# Mutating an antibody Fv against a response regulator receiver domain

The target is the receiver domain of a putative signal transduction response regulator from Nitrososphaeria.

Target sequence: MRLDSVLSDQTKNTSSNNNQNRLMIVDDETDLLFVYKKALELTGMEIFTFDSPDLAFKEFIENSEKYSLLLTDMRMPSMNGYELINKVKAIRPEIKIILISAYNITQDEINRNLDPTSKIDGLICKPIGLERLREIINECLIMNN

Starting Fv, with VH and VL each numbered sequentially: VH: QVQLQESGAELVRPGASVKLSCKASGYNFTNSYTNWVKQRPGQGLEWIGNIYAKNGTTNYNQKFKDKATLTVDKSSNTAYIQLSSPTSEDSAVYYCTRGGSILQYWGQGTTLTVSA VL: DIQLTQSPALMSASPGEKVTMTCSASSSVNSIYWYQQKPRSSPKPWIYLTDYLGSGVPARFSGSGSGTSYSLTISSMEAEDAATYYCQQGDIYTSTFGGGTKLELK

In silico complex, binder last:
């Protein structure tokens, strides 16, 4: 089990004061989670990382209102990224979703694996540069229409 | 902390339109769905519908489509349900909730009594 | 429209007994949610997505099922578990509840 505390000091003043900007990152590769967390600390968001999608979902049940965005890897043991997205969207359909994959995912694969009401806001194919990752996350959150 | 504070109990005559309110706090109301659920005395729960506060998009249970009108006031973080032409069948507790598939947070309920 | 049928409508159990109640769907659903309601209180989310316990829900509760057949189980009844339990399914477009199972302490 891996549990991260609030790492980033939220010094960036955003319009989301009543609904804290908190990012959930899920990937079974612990070293990669560390890299993502370091790279994203500069966004001013609270960054919570999980190497277990089951533990991530349990945290989400308890604190669903606090999360603005889920960043999940596609392949994980026990529960893949599609399954996690479907579960999270069942609780909060408005949450922003970024899916990370080792290959280009087709719309047909998405249609087969995601519930009709589960839309994703970004799809990233690995490898991704950390600066580009920050840009995509910021764009996703800014376009919170 | 998430809170949904509903308006107080109402007693109305048949046919007199009534509007119940639900004030939300502790979350991003504008970017959320607010649901309404009916529970008649001693009976189960019926989902009435929901409204997405940002743009006012509504989804209704077909049973309630001609009975209930859902609205929001984003500036006050308040959701409303208006019941047209109430009858004794509309006497119930009305809950507002925040949630998607699961209705995760619930108000305390408003008792509506439609008298003869 | 998907109809949910809960059985039994009413049941009793003594402290320590295993309790199982069911929720049947008229056609296949992806998941069921469970709510606990005590008198004069709002329903509380109890079990998410068939088998994930809600916050503060005792570990003696569990959920299971797939397709059209779902259940809620209490491994060992306690007095505080006496309540009405509702199953529910749906999404932002439509939602339906079962009729409820009232669980009384014997």
């Amino acid at each position: 089990m891996r549990l991260d505390s609030v790492l980033s000091d939220q010094t960036k003043n955003t319009s989301s004061n009543n609904n804290q900007n908190r990012l959930m990152i899920v990937d079974d590769e612990t070293d990669l989670l560390f890299v993502y967390k370091k790279a994203l600390e500069l966004t001013g968001m609270e960054i919570f990382t999980f190497d277990s999608p089951d533990l991530a979902f349990k945290e989400f049940i308890e604190n669903s209102e606090k999360y603005s965005l889920l960043l999940t890897d596609m392949r994980m043991p026990s529960m893949n990224g599609y399954e996690l997205i479907n579960k999270v969207k069942a609780i909060r359909p408005e949450i922003k979703i970024i899916l990370i994959s080792a290959y280009n995912i087709t719309q047909d694969e998405i249609n087969r694996n995601l519930d009709p009401t589960s839309k994703i806001d970004g799809l990233i194919c690995k490898p991704i540069g950390l600066e580009r990752l920050r840009e995509i996350i910021n764009e996703c959150l800014i376009m919170n229409n | 902390q998430v809170q949904l504070q509903e308006s107080g109990a109402e007693l109305v005559r048949p046919g007199a339109s009534v509007k119940l309110s639900c004030k939300a706090s502790g979350y991003n109301f504008t970017n959320s769905y607010t649901n309404w659920v009916k529970q008649r005395p001693g009976q189960g729960l019926e989902w009435i519908g929901n409204i997405y506060a940002k743009n006012g998009t509504t989804n209704y249970n077909q049973k309630f489509k001609d009975k209930a009108t859902l609205t929001v006031d984003k500036s006050s973080n308040t959701a409303y349900i208006q019941l047209s032409s109430p009858t004794s069948e509309d006497s119930a507790v009305y809950y507002c909730t925040r949630g998607g598939s699961i209705l995760q947070y619930w108000g305390q309920g408003t008792t509506l009594t439609v008298s003869a | 429209d998907i109809q949910l049928t809960q059985s039994p409508a009413l049941m009793s159990a003594s402290p320590g007994e295993k309790v199982t109640m069911t929720c049947s769907a008229s056609s296949s659903v992806n998941s069921i949610y469970w709510y606990q309601q005590k008198p004069r209180s709002s329903p509380k989310p109890w079990i998410y997505l068939t088998d994930y316990l809600g916050s503060g829900v005792p570990a003696r509760f569990s959920g299971s099922g797939s397709g059209t057949s779902y259940s809620l189980t209490i491994s060992s009844m306690e007095a505080e578990d006496a309540a009405t339990y509702y199953c529910q399914q749906g999404d932002i477009y439509t939602s339906t509840f079962g009729g409820g199972t009232k669980l009384e302490l014997k």

All structures and effects described here come from a prediction model, not from measurement, and real binding may differ.

## 1. VH R98G and VH Y105H

VH R98G with VH Y105H greatly reduces predicted binding relative to the starting template. VH Arg98 forms salt bridges with target Glu65 and Glu94, and VH Tyr105 rests against that same Glu65. The mutant has no reliable bound structure. Removing a positive charge near two carboxylates is a likely cause, though the histidine may contribute.

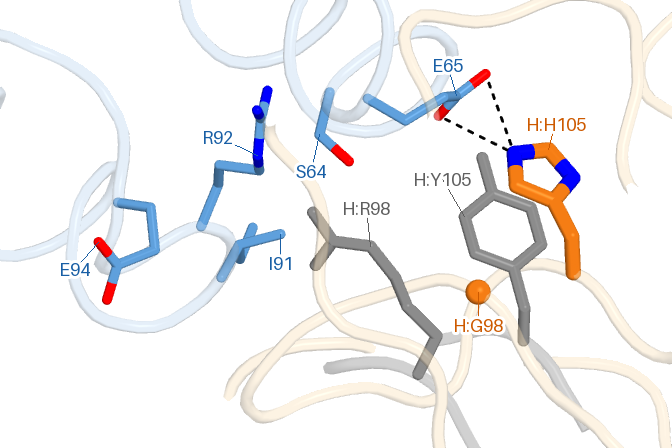
VH R98G and Y105H near target Glu65, Arg92 and Glu94, with old side chains gray, new ones orange and target residues blue. Only one of the repeated predictions is pictured each time, with dashes for its possible hydrogen bonds; some don't hold up in repeat predictions, and the text doesn't count them.

## 2. VH N31Y and VL Y52N

Combining VH N31Y and VL Y52N gives a much poorer predicted binder. In the template, VH Asn31 touches target Glu94, while VL Tyr52 hydrogen-bonds to target Asp54 and lies against Phe57, Ile61 and Lys87. Asparagine probably cannot cover that partly hydrophobic surface, but the mutant's placement is uncertain and neither mutation is isolated.

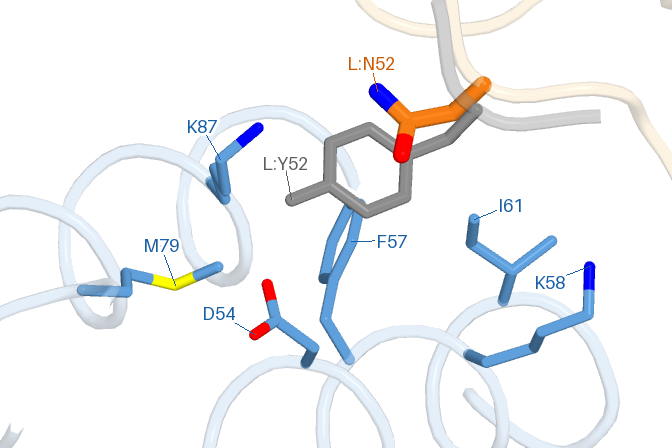
VL Y52N beside target Asp54, Phe57, Ile61 and Lys87.

## 3. VL Y48F

With VL Y48F alone, predicted affinity decreases sharply. This framework tyrosine contacts target Ile61 and Ile91. Phenylalanine keeps the ring, yet no dependable complex emerges. The missing hydroxyl has no modelled hydrogen bond to the target, so the contacts do not explain the loss.

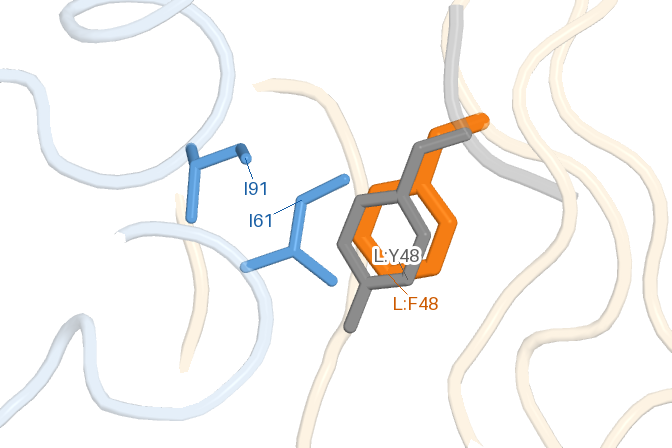
VL Y48F next to target Ile61 and Ile91.

## 4. VH K54R and VL Y93R

VH K54R plus VL Y93R improves predicted binding, and this mutant becomes the template. In CDR-H2, VH Lys54 hydrogen-bonds to the backbone of target Asn144, whereas arginine only grazes Asn144 and Asn145. In CDR-L3, VL Arg93 keeps the tyrosine's contact with target Thr117.

The gains appear elsewhere: VH Ile102 forms a backbone hydrogen bond with target Ala90, VL Tyr52 reaches target Lys58, and VL Ser55 hydrogen-bonds to target Glu62. The Fv may settle better as a whole, although neither arginine can be credited alone.

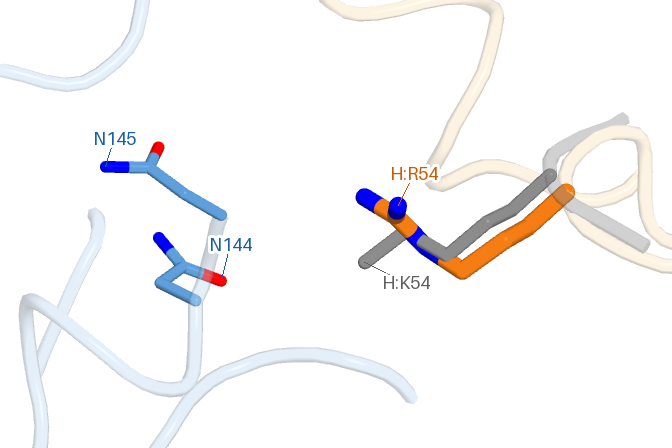
VH K54R near target Asn144 and Asn145.

## 5. VH S101F and VL R93L

The calculation disfavors VH S101F paired with VL R93L. Like serine, VH Phe101 touches target Ala90 and bonds to it through the backbone, so the ring finds no new partner. VL Leu93 loses steady contact with target Thr117. Contacts from VL Ser55 to target Glu62 and VL Ile92 to target Pro93 also disappear, which may add to the decline.

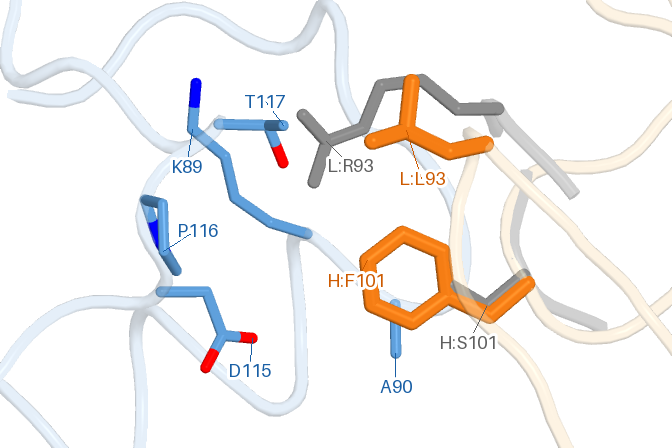
VH S101F and VL R93L with target Ala90, Pro116 and Thr117.

## 6. VH R98T and VL R93E

VH R98T together with VL R93E reduces predicted binding severely, leaving no trustworthy binding geometry. Threonine cannot replace the salt bridges from VH Arg98 to target Glu65 and Glu94, and VL Glu93 reverses the charge of a residue that touches target Thr117. Either change could be responsible.

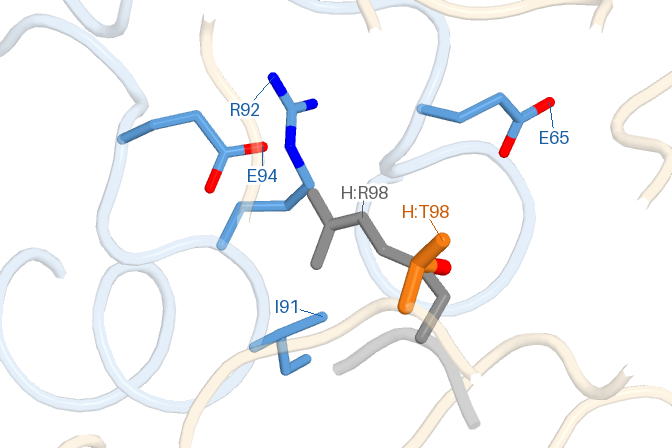
VH R98T among target Glu65, Arg92 and Glu94.

## 7. VH S32G and VH S101G

VH S32G and VH S101G yield a better predicted binder, which becomes the template. VH residue 32, in CDR-H1, only brushes target Glu94 before and after. VH Gly101 gives up serine's packing against target Ala90 but retains the backbone hydrogen bond. No added contact explains the gain; glycine may let one or both loops adopt the bound shape more easily.

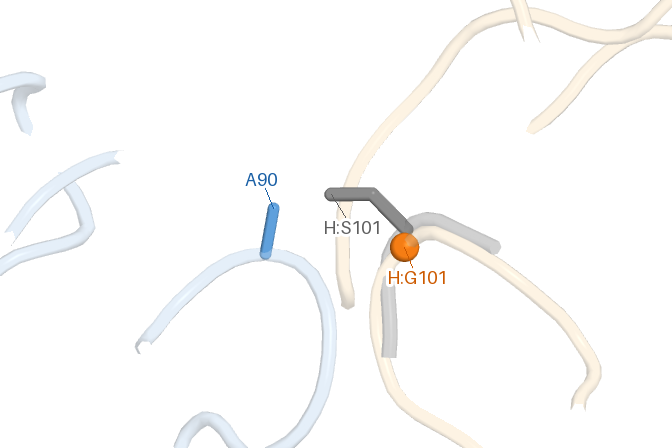
VH S101G beside target Ala90.

## 8. VL Y48W and VL D91H

The mutant carrying VL Y48W and VL D91H is strongly disfavored, and the model cannot place it reliably. Tryptophan may be too bulky where VL Tyr48 meets target Ile61 and Ile91. VL Asp91 has only marginal contact with target Thr117, but an effect of the histidine cannot be excluded.

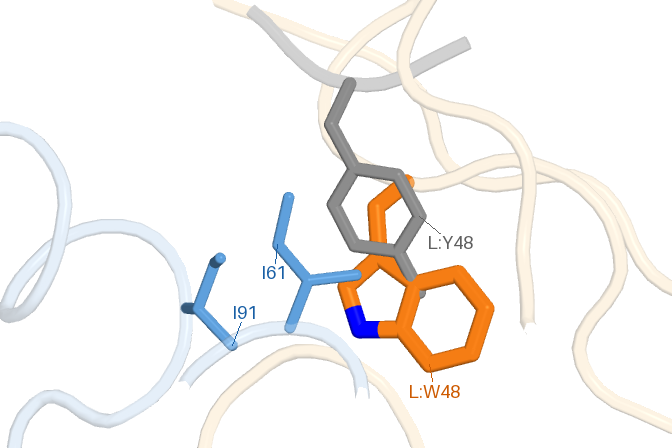
VL Y48W with target Ile61 and Ile91.

## 9. VH G100Y and VL S55L

When VH G100Y accompanies VL S55L, predicted affinity decreases greatly. VH Gly100 makes a backbone hydrogen bond with target Ile91; tyrosine instead leans on Ala90 and Pro93. VL Leu55 sits closer against target Glu62 than serine does, but cannot hydrogen-bond to its carboxylate. Meanwhile, VH Tyr33 loses target Pro93 and VH Arg54 loses target Asn144. The added packing apparently fails to repay these losses.

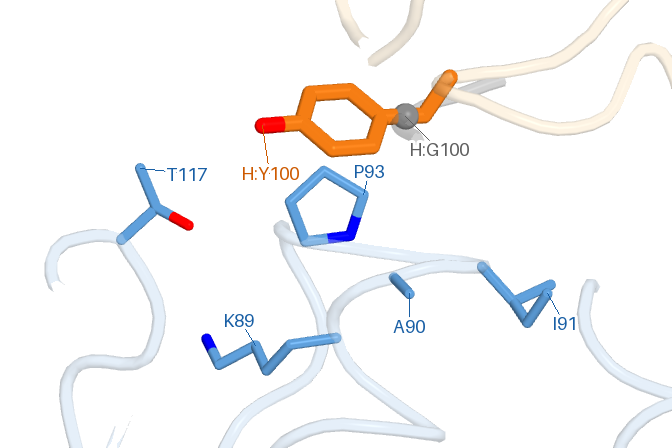
VH G100Y near target Ala90, Ile91 and Pro93.

## 10. VH G100I and VL Y52W

VH G100I with VL Y52W makes a far poorer predicted binder, with no well-defined complex. Branched isoleucine may obstruct the close backbone approach to target Ile91. Tryptophan lacks the hydroxyl that VL Tyr52 offers target Asp54, and may fit differently over Phe57, Lys58 and Ile61.

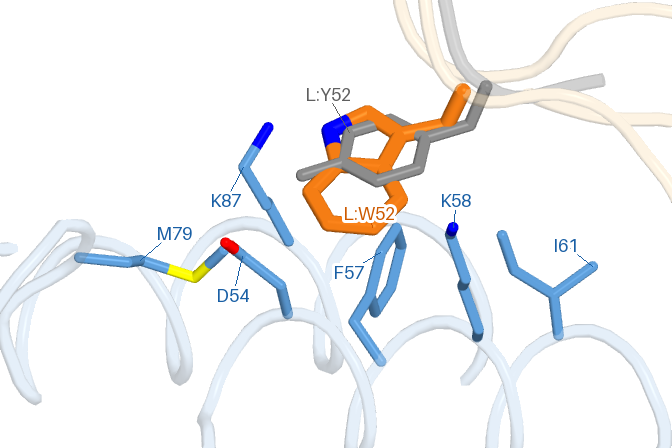
VL Y52W beside target Asp54, Phe57, Lys58 and Ile61.

## 11. VH R98K and VH G101I

After VH R98K and VH G101I, predicted binding is reduced. Lysine preserves the salt bridges to target Glu65 and Glu94, perhaps explaining why the decline is milder than in mutants lacking this charge. VH Ile101 keeps the backbone bond to target Ala90 and adds packing there, while VL Arg93 loses target Thr117. The cost could come from the lysine or from isoleucine's bulk.

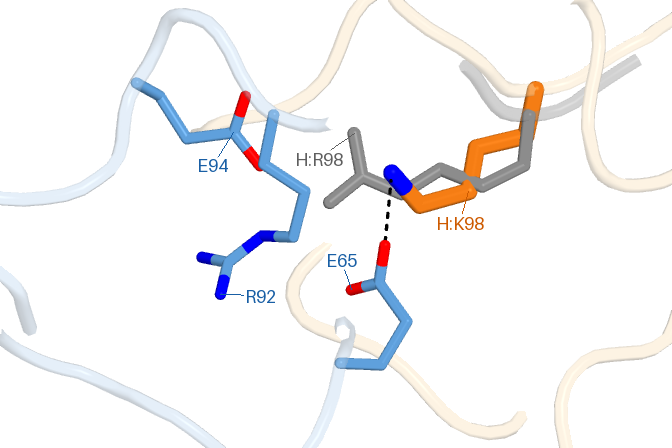
VH R98K with target Glu65, Arg92 and Glu94.

## 12. VH G100Y

On its own, VH G100Y is heavily disfavored by the calculation. No convincing bound arrangement remains, showing that this tyrosine is damaging even without VL S55L. The backbone bond to target Ile91 plausibly depends on glycine's small size or unusual backbone freedom.

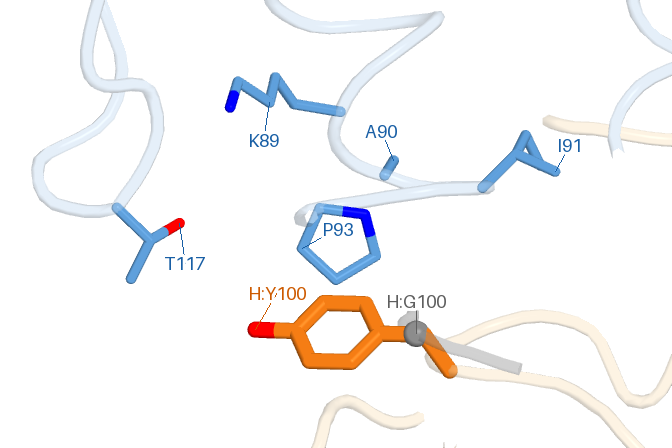
VH G100Y alongside target Ala90, Ile91 and Pro93.

## 13. VH G32D and VL L49P

Introducing VH G32D and VL L49P decreases predicted affinity steeply and leaves the Fv's position uncertain. Aspartate may be repelled by nearby target Glu94. Proline could distort CDR-L2 where VL Leu49 contacts target Phe57 and Lys87. These effects cannot be separated here.

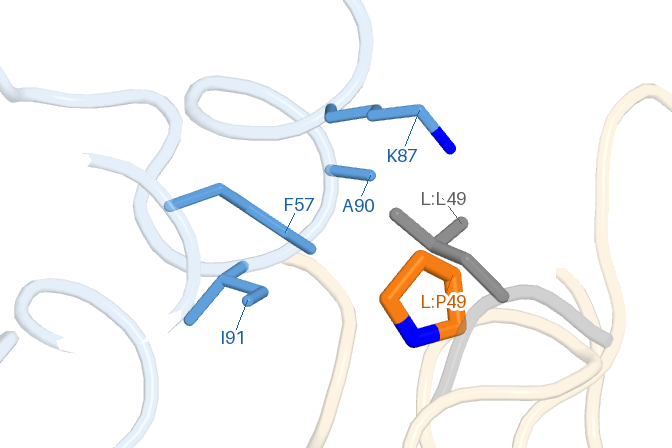
VL L49P near target Phe57 and Lys87.

## 14. VL L49V

VL L49V improves predicted binding greatly and is carried into the template. Valine retains leucine's contacts with target Phe57 and Lys87. Elsewhere, VL Asn30 gains a hydrogen bond to target Asp115, VL Tyr33 meets target Ala90, and VL Tyr52 adds packing against target Asp54. The shorter hydrophobic side chain probably lets VL sit closer.

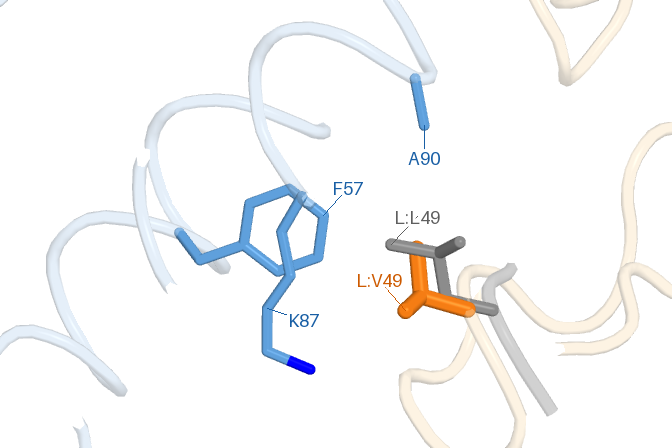
VL L49V with target Phe57, Lys87 and Ala90.

## 15. VH Q104L

VH Q104L produces a much poorer predicted binder. This CDR-H3 glutamine hydrogen-bonds to target Ser64 and the backbone of Ile61. Leucine's side chain can do neither, and merely skims target Ser64 and Ile91. VH Tyr33 gains contacts with target Glu94, but VH Val2, Asn31 and Gly100 lose their interactions with target Glu65, Glu94 and Ile91, respectively. Glutamine therefore seems to help position VH.

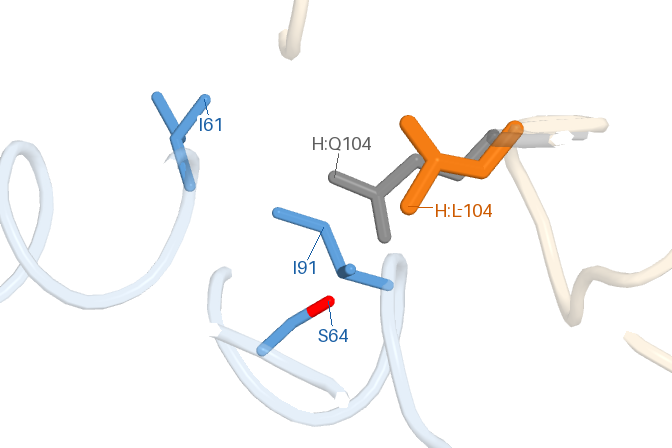
VH Q104L beside target Ile61, Ser64 and Ile91.

## 16. VH R54K and VH G101A

VH R54K with VH G101A leaves predicted binding essentially unchanged, so the template stays. Lysine trades a faint contact with target Asn144 for packing against Asn145. Alanine keeps the backbone bond to target Ala90 and also nestles against it. VH Ile102 shifts its packing from target Ile91 to Ala90, which VL Tyr33 no longer contacts. These exchanges appear to cancel.

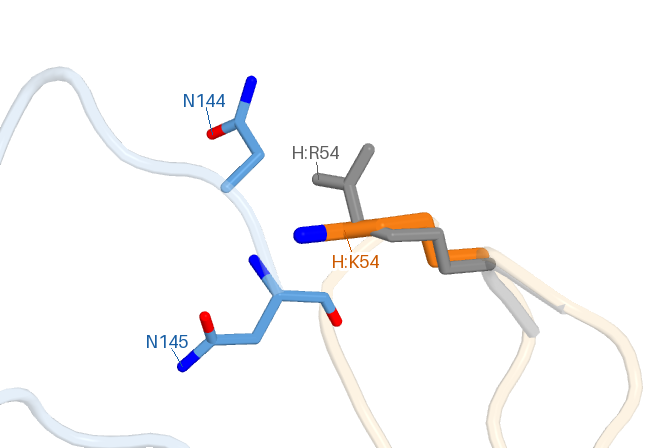
VH R54K near target Asn144 and Asn145.

## The resulting design

The best design is mutant 14, a far better predicted binder than the start, with a confidently modelled interface. It carries VH S32G, K54R and S101G, and VL L49V and Y93R.

Final sequence: VH: QVQLQESGAELVRPGASVKLSCKASGYNFTNGYTNWVKQRPGQGLEWIGNIYARNGTTNYNQKFKDKATLTVDKSSNTAYIQLSSPTSEDSAVYYCTRGGGILQYWGQGTTLTVSA VL: DIQLTQSPALMSASPGEKVTMTCSASSSVNSIYWYQQKPRSSPKPWIYVTDYLGSGVPARFSGSGSGTSYSLTISSMEAEDAATYYCQQGDIRTSTFGGGTKLELK

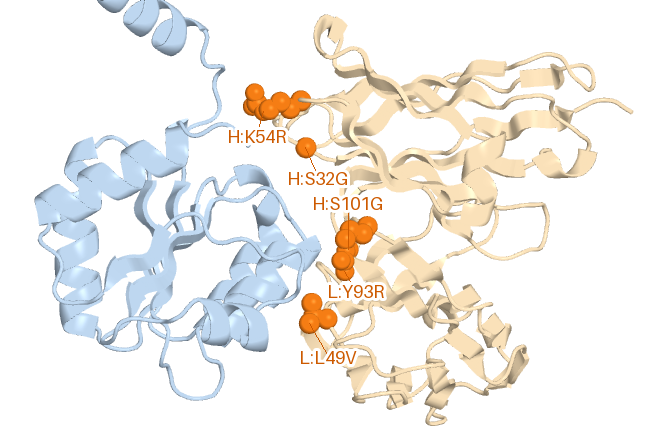
The final complex, with the target pale blue, the Fv pale orange and side chains that differ from the start as orange spheres.

## What this target wants from a binder

The predictions favor a CDR-H3 whose backbone bonds to target Ala90 and Ile91, with glycine at VH 100 and a very small residue at VH 101. They also favor arginine at VH 98 for target Glu65 and Glu94, and glutamine at VH 104 for target Ile61 and Ser64.

Against target Phe57, Ile61, Lys87 and Ile91, the preferred surface consists of VL Tyr48, a compact Val49, and Tyr52, which also bonds to target Asp54. The arginines at VH 54 and VL 93 are favored as a pair, though lysine appears acceptable at VH 54.

Single mutations argue against bulk at VH 100, leucine at VH 104 and even phenylalanine at VL 48. Paired mutations suggest, less firmly, avoiding loss of charge at VH 98, large residues at VH 101, aspartate at VH 32, proline at VL 49 and replacement of VL Tyr52.